Mutations in a minibinder against an ArsR/SmtB family transcription factor

The target is a metalloregulator of the ArsR/SmtB family of transcription factors. Its site is a mostly helical surface of hydrophobic side chains bordered by charged and polar ones.

Target sequence, possibly a single domain of the protein: MENVKILKALAHPTRLHILSLLKSPAQSFTACNNLDKDAVGICVQEMTIVLNISQSTTSQHLSILHDAGLLTSTKIGKYTYFKRNETIIQQFADFVSKEI

Starting sequence of the 67-residue minibinder: SDDEDEEIFENIFDFFSEILNEHNGLSKEETKRGLVKLADRILDEDESDDEELQFLIRIMRNYDKRN

Here is the predicted structure of the unmutated complex.
Amino acid sequence: MENVKILKALAHPTRLHILSLLKSPAQSFTACNNLDKDAVGICVQEMTIVLNISQSTTSQHLSILHDAGLLTSTKIGKYTYFKRNETIIQQFADFVSKEI
Amino acid sequence: SDDEDEEIFENIFDFFSEILNEHNGLSKEETKRGLVKLADRILDEDESDDEELQFLIRIMRNYDKRN
């Protein structure tokens, strides 16, 4: 069901890179603010700096991942922060394992 | 273009191998078999209109042919 949407969201090297960076946000993103990045996640601006691509492209990739359920978001003030949805990633891993 | 396809596939495979090993303890060989079977199942379900899905299926099936 949503596993096809997850597969489509994973079928881009930039989106895979985003998910890899979000495994340990505090290690991947040096402080642009005082927030606990492992607990809160990363905003579009910080992700854009690390990816070195346009902000509109970064936002588009984050939206695709979020719409597939692979990311969760948290609003703090004016900014939205994204982090990995480990529950969905586990469910997808279980699905692929069942096909073996 | 073929070199780019290889690099994209390696990145996708590395991601799936990491997740499946972390969460379910699967080896790289078990991951390869699972991904090929998943690609075959999706083709049987006729998801032909989605270019990103067709790209993923082609990569997964080509991996099997090369190995």

All structures and outcomes here are computed predictions, untested by experiment. Each round mutates the binder, starting from the running best, and mutations are carried forward only where stated.

Round 1 introduces p.Ile12Met in helix 1 and p.Gly34Ala in helix 2, and the design comes out ahead in the prediction. Ile12 rests against target Leu16, whereas Met12 only grazes it and target Leu10 and Ala11. Ala34 turns a marginal contact with target Ile100 into packing. Its methyl group may fill space and steady the helix, although neither mutation is tested alone. Both are kept.

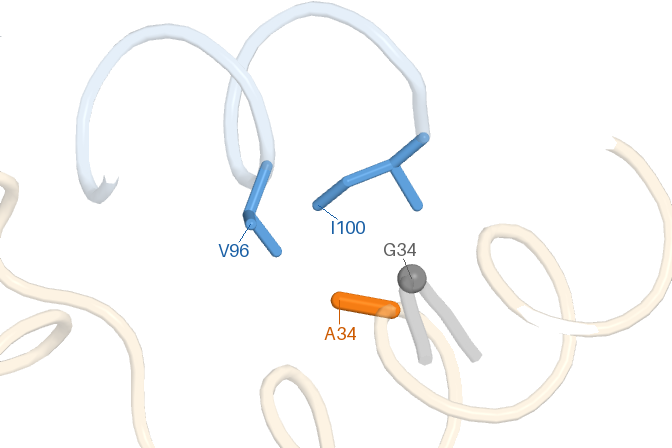
The binder's p.Gly34Ala, with the old residue in gray, the new one in orange, and target Val96 and Ile100 in blue. In every panel, a dashed line is a polar contact in that particular model; some don't hold up in repeat predictions, and the text doesn't count them.

Round 2 combines p.Ile8Arg, p.Phe15Lys, p.Ile19Pro and p.Ile42Val, and ranks far worse. No reliable binding arrangement emerges. In the running best, binder Ile8 meets target Pro13, Phe15 meets target Leu10, Leu16 and Leu19, Ile19 meets target Ile89 and Ala93, and Ile42 meets target Leu7. Placing charges on this hydrophobic face is a plausible cost, but the effects cannot be separated.

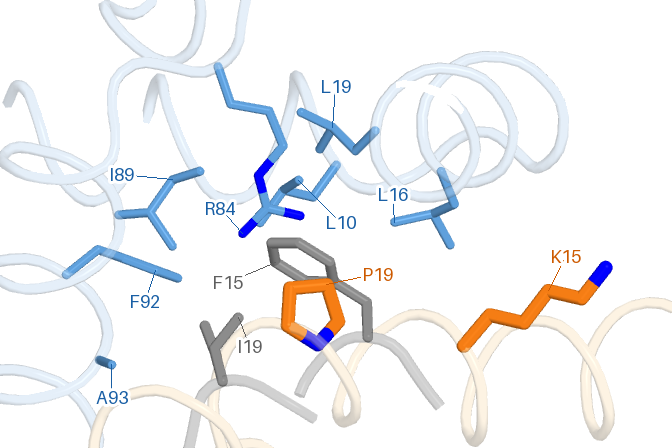
Mutations p.Ile19Pro and p.Phe15Lys, with target Leu10, Leu16, Leu19, Ile89 and Ala93.

With p.Met12Phe and p.Leu20Val, round 3 is expected to give a weaker binder. Phe12 gains packing against target Leu7, Leu10 and Leu16, and Val20 retains the leucine's partners, target Ala93 and Val96. Elsewhere, binder Glu18 loses its salt bridge to target Arg84. That loss, or valine's poorer fit to a helix, may outweigh the added aromatic contact.

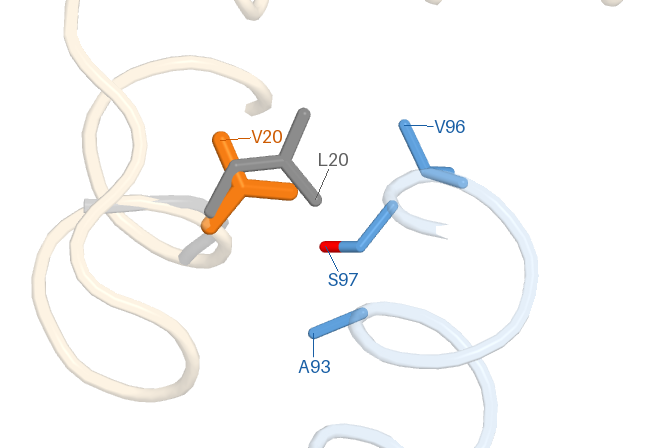
Mutation p.Leu20Val beside target Ala93, Val96 and Ser97.

Round 4, p.Leu20Ala with p.Ala34Val, comes out behind in the prediction. Val34 reaches target Val96 as well as Ile100, but Ala20 makes no lasting contact where leucine covers target Ala93 and Val96. Shortening binder residue 20 is the likelier cause.

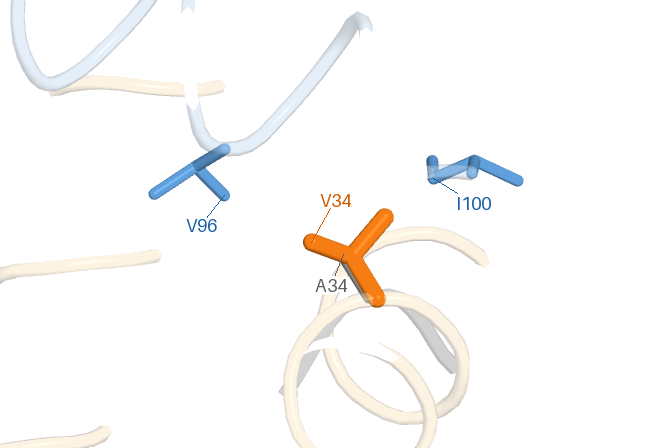
Mutation p.Ala34Val beside target Val96 and Ile100.

In round 5, p.Asn11Gly and p.Leu56Glu rank worse. Gly11 gives up most of the asparagine's contact with target Leu16. In helix 3, Glu56 keeps the leucine's contact with target Ala11 but loses target Leu7. Glycine tends to loosen helices and a carboxylate suits a nonpolar patch poorly, so either could contribute.

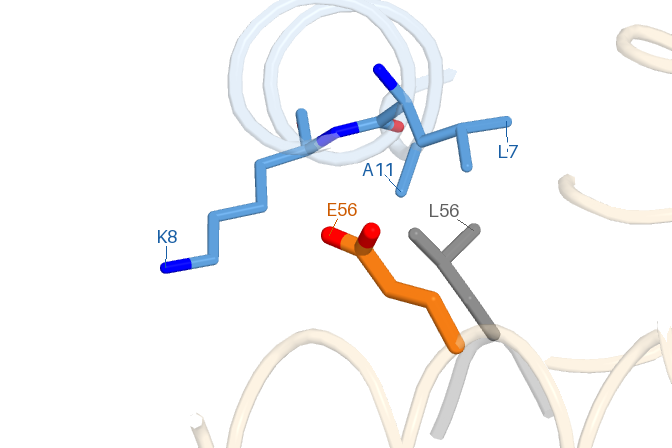
Mutation p.Leu56Glu with target Leu7, Lys8 and Ala11.

Round 6 makes p.Glu18Gln, p.Ala34Asn, p.Glu52Gln and p.Leu56Arg, and a weaker binder is expected. Neutral Gln18 forfeits the salt bridges to target Lys23 and Arg84, Arg56 leaves target Leu7 and Ala11, and binder Asp50 parts from target Lys8. Asn34 adds a hydrogen bond to the backbone of target Val96 and Gln52 settles against target Val4, but these gains apparently fall short.

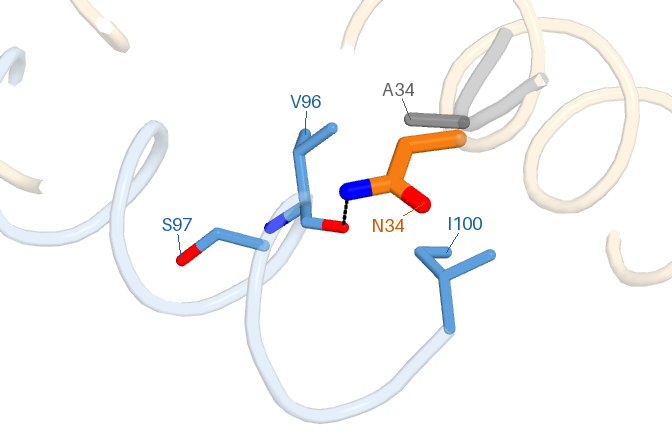
Mutation p.Ala34Asn near target Val96, Ser97 and Ile100.

Round 7 pairs p.Phe16Leu with p.Leu56Phe and comes out about level in the prediction. Binder residue 16 keeps target Phe92 and loses target Leu10, while residue 56 keeps target Leu7 and loses target Ala11. Both positions seem to tolerate another sizeable hydrophobic side chain, at least together. The running best is unchanged.

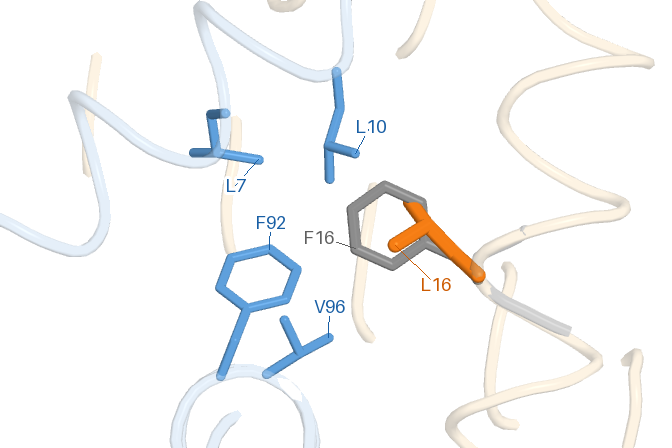
Mutation p.Phe16Leu among target Leu7, Leu10, Phe92 and Val96.

Round 8 tests p.Ile19Pro alone, and it ranks far worse. The isoleucine lies against target Ile89 and Ala93, whereas the proline variant cannot be placed on the target with confidence. Proline has less reach and lacks the amide hydrogen that a helix uses, changes that this particular sequence apparently cannot absorb.

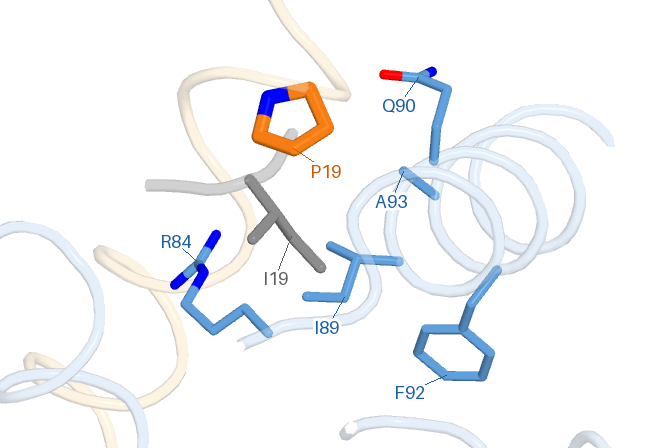
Mutation p.Ile19Pro with target Arg84, Ile89, Gln90, Phe92 and Ala93.

The round 9 design, carrying p.Leu26Trp and p.Leu38Val, falls behind in the prediction. In the binder's loop, Trp26 covers target Val96, Ser97 and Ile100, a surface the leucine only brushes. Val38 keeps target Phe95 but trades target Leu7 for Val96 and Glu99. Binder Asn24 also loses its hydrogen bond to target Asp94, so the new packing may come at the expense of neighboring interactions.

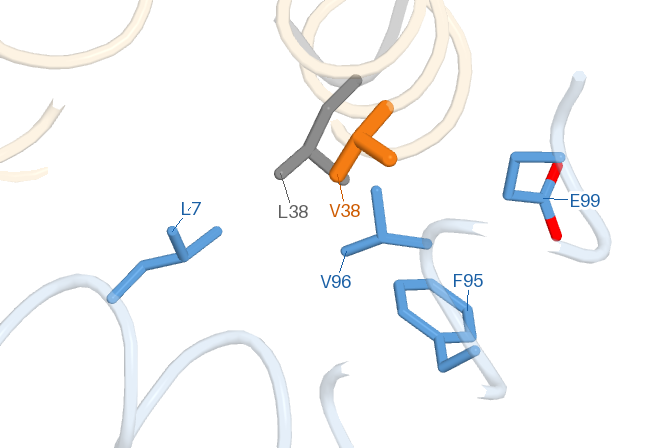
Mutation p.Leu38Val with target Leu7, Phe95, Val96 and Glu99.

Round 10 tests p.Glu22Arg alone, and the result is expected to be a stronger binder. This helix 1 position exchanges a salt bridge with target Lys23 for one with target Glu86. The new pairing may be more favorable, but the arginine also sits near the like charge of target Arg84, so the contacts explain the gain only partly. Arg22 joins the running best.

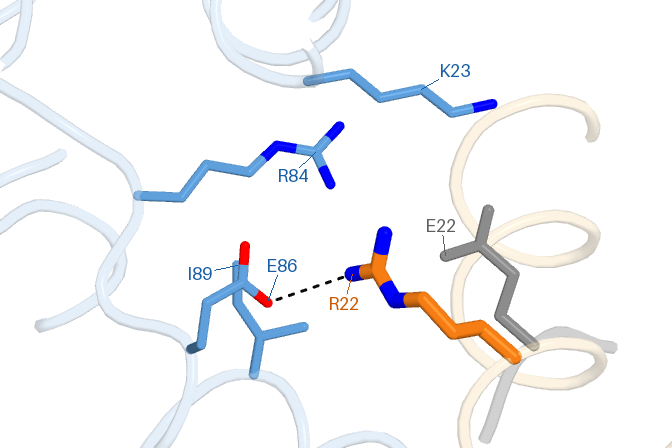
Mutation p.Glu22Arg near target Lys23, Arg84, Glu86 and Ile89.

In round 11, p.Ile19Pro and p.Lys37Arg come out far behind in the prediction. Beforehand, Ile19 contacts target Ile89, Phe92 and Ala93, and Lys37 contacts target Ile100; afterwards there is no dependable complex. Since arginine preserves the lysine's charge, round 8 points to proline in these surroundings as the likelier cause.

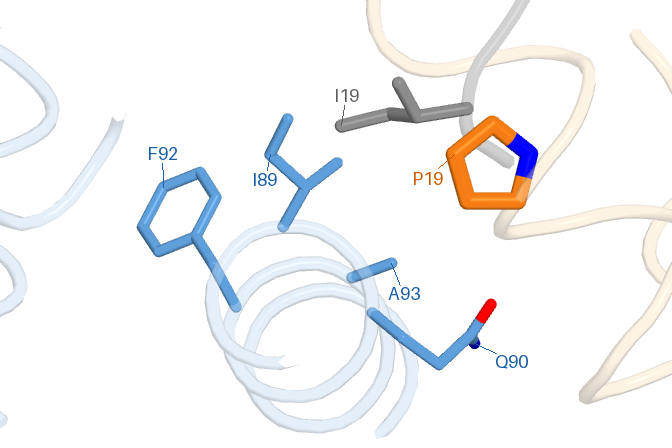
Mutation p.Ile19Pro beside target Ile89, Gln90, Phe92 and Ala93.

Round 12 brings p.Ala34Arg and p.Leu56His, which rank far worse. The binder's placement becomes uncertain. Ala34 sits at the edge of target Val96 and Ile100, and Leu56 lies on target Leu7 and Ala11. Both patches are nonpolar and probably accommodate a long charged chain or a polar ring poorly.

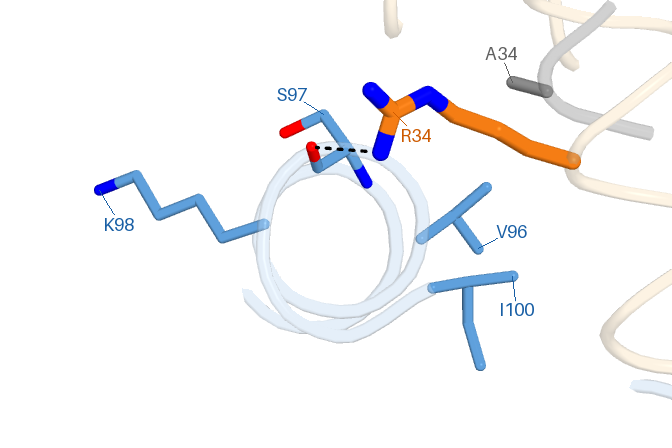
Mutation p.Ala34Arg with target Val96, Ser97, Lys98 and Ile100.

With p.Asn11Leu and p.Phe16Met, round 13 ranks better. Leu11 retains the asparagine's contact with target Leu16 and adds target Pro13, plausibly a better match for these nonpolar partners. Flexible Met16 stays on target Phe92 and exchanges target Leu10 for Val96, while binder Met12 takes up target Leu10. Both mutations are carried forward, their separate contributions unknown.

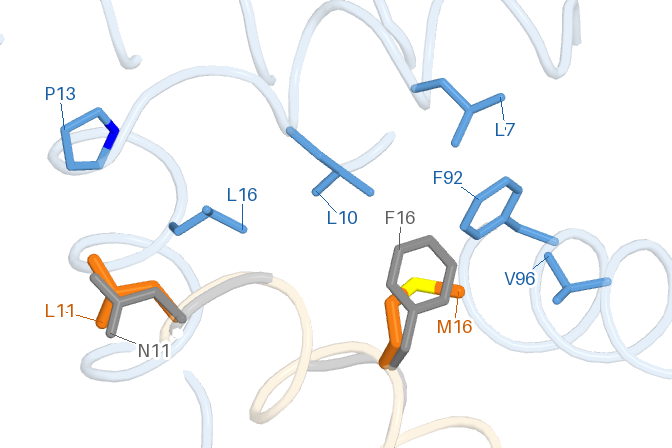
Mutations p.Phe16Met and p.Asn11Leu, with target Leu10, Pro13, Leu16, Phe92 and Val96.

Round 14, p.Glu18Leu with p.Glu52Lys, is expected to yield a much weaker binder. No convincing complex is modelled. Leucine cannot reproduce the salt bridge from binder Glu18 to target Arg84, and lysine puts a positive charge where Glu52 skirts target Lys8. Either change could spoil the charge match at the rim of the site.

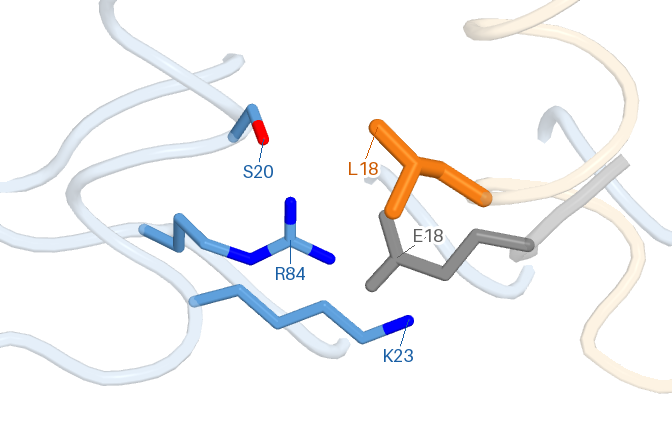
Mutation p.Glu18Leu near target Ser20, Lys23 and Arg84.

Round 15 combines p.Ile19Pro, p.His23Arg, p.Asn24His and p.Leu26Phe, and comes out ahead in the prediction. Pro19 gives up target Ile89 and Phe92, keeps target Ala93, and forms a backbone hydrogen bond to target Gln90. Arg23 stays against target Gln90 and adds a salt bridge to target Asp94. His24 preserves the hydrogen bonds to target Asp94 and Ser97, and Phe26 extends from target Ser97 to Ile100. Binder Asp14 now engages target Ser20 and Lys23, as binder Glu18 releases target Lys23 and Arg84.

These shifts suggest that helix 1 is seated differently, in a way that accommodates proline. The accompanying mutations, or those from round 13, may make this possible, but none is isolated. All four are kept.

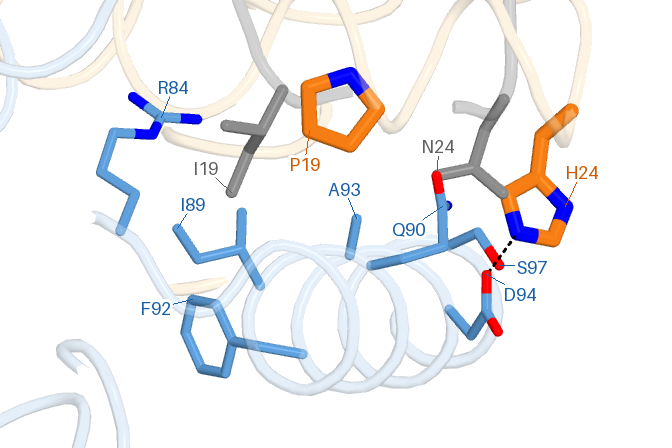
Mutations p.Ile19Pro and p.Asn24His, with target Ile89, Gln90, Ala93, Asp94 and Ser97.

In round 16, p.Arg41Ile and p.Leu53Ile rank worse. Ile53 makes firmer contact with target Lys8 than the leucine does. Ile41, in helix 2, still touches target Glu99 but cannot form the arginine's salt bridge, which may account for the decline.

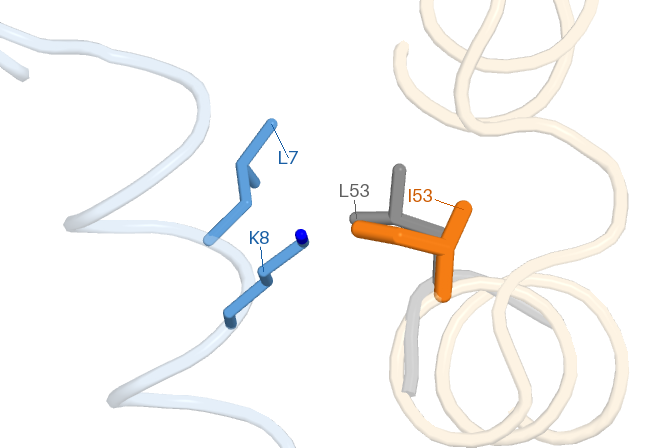
Mutation p.Leu53Ile beside target Leu7 and Lys8.

Round 17 makes p.Ala34Val and p.Asp50Glu, and a stronger binder is expected. Val34 adds target Val96 to the alanine's contact with target Ile100, as in round 4, but here binder Leu20 is intact. Glu50 maintains the loop's salt bridge to target Lys8 with a longer side chain. Fuller packing may explain the gain, which comes even though binder Arg41 loses its salt bridge to target Glu99. Both mutations are retained.

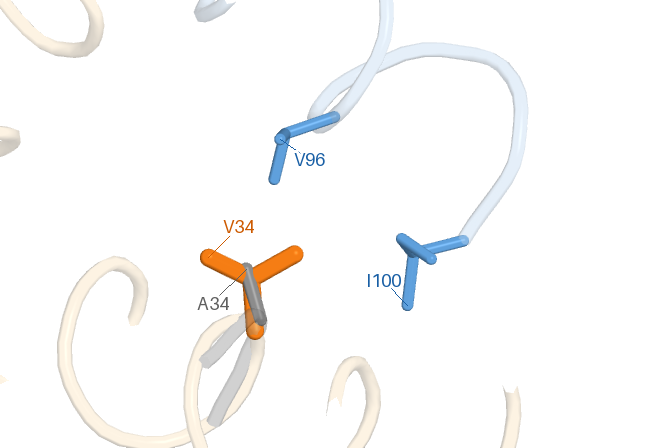
Mutation p.Ala34Val with target Val96 and Ile100.

Round 18 introduces p.Phe15Glu, p.Met16Leu, p.Pro19Met and p.Glu52Lys, and falls far behind in the prediction. No trustworthy bound structure results. Glutamate replaces a ring nestled among target Leu10, Leu19, Ile89 and Phe92, where a charge is probably costly. The other mutations also alter interface positions: Met16 lies on target Phe92, Ala93 and Val96, Pro19 on target Gln90 and Ala93, and Glu52 on target Lys8 and Ala11.

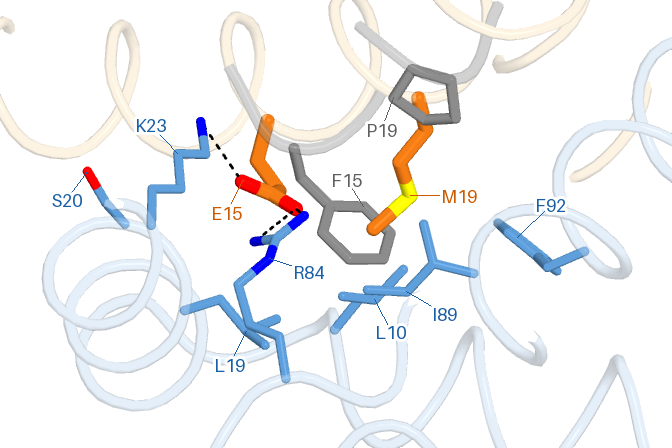
Mutations p.Phe15Glu and p.Pro19Met, with target Leu10, Leu19, Ile89 and Phe92.

The overall best is the round 17 design, which ranks far better than the start and has a confidently predicted interface: SDDEDEEIFELMFDFMSEPLNRRHGFSKEETKRVLVKLADRILDEDESDEEELQFLIRIMRNYDKRN

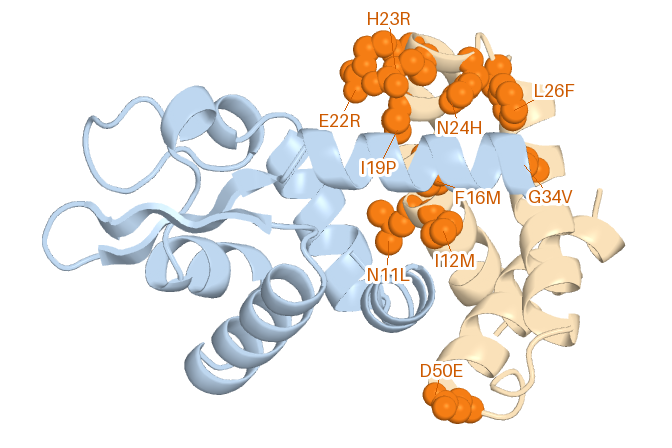
The final complex, with the target in pale blue, the binder in pale orange, and side chains that differ from the start as orange spheres.

Against this target, the predictions favor a broad hydrophobic face on binder helix 1. Leu11 and Met12 cover the area around target Leu16, aromatic Phe15 sits among target Leu10, Leu19, Ile89 and Phe92, and Met16 and Leu20 supply long nonpolar chains near target Ala93. The other helices contribute a compact hydrophobic residue at 34, against target Val96 and Ile100, and a larger one at 56, against target Leu7.

At the rim, the favored design pairs acidic binder residues 14 and 50 with target Lys23 and Lys8, respectively. Binder Arg22 and Arg23 meet target Gln90 and Asp94, and binder residue 24 hydrogen bonds to target Asp94 and Ser97. Judging mostly from combined mutations, the predictions disfavor charge at binder position 15, polar or charged residues at 34 and 56, shorter side chains at 20, and lysine at 52. Proline at 19 is favored only in a sequence that also carries Arg23, His24 and Phe26.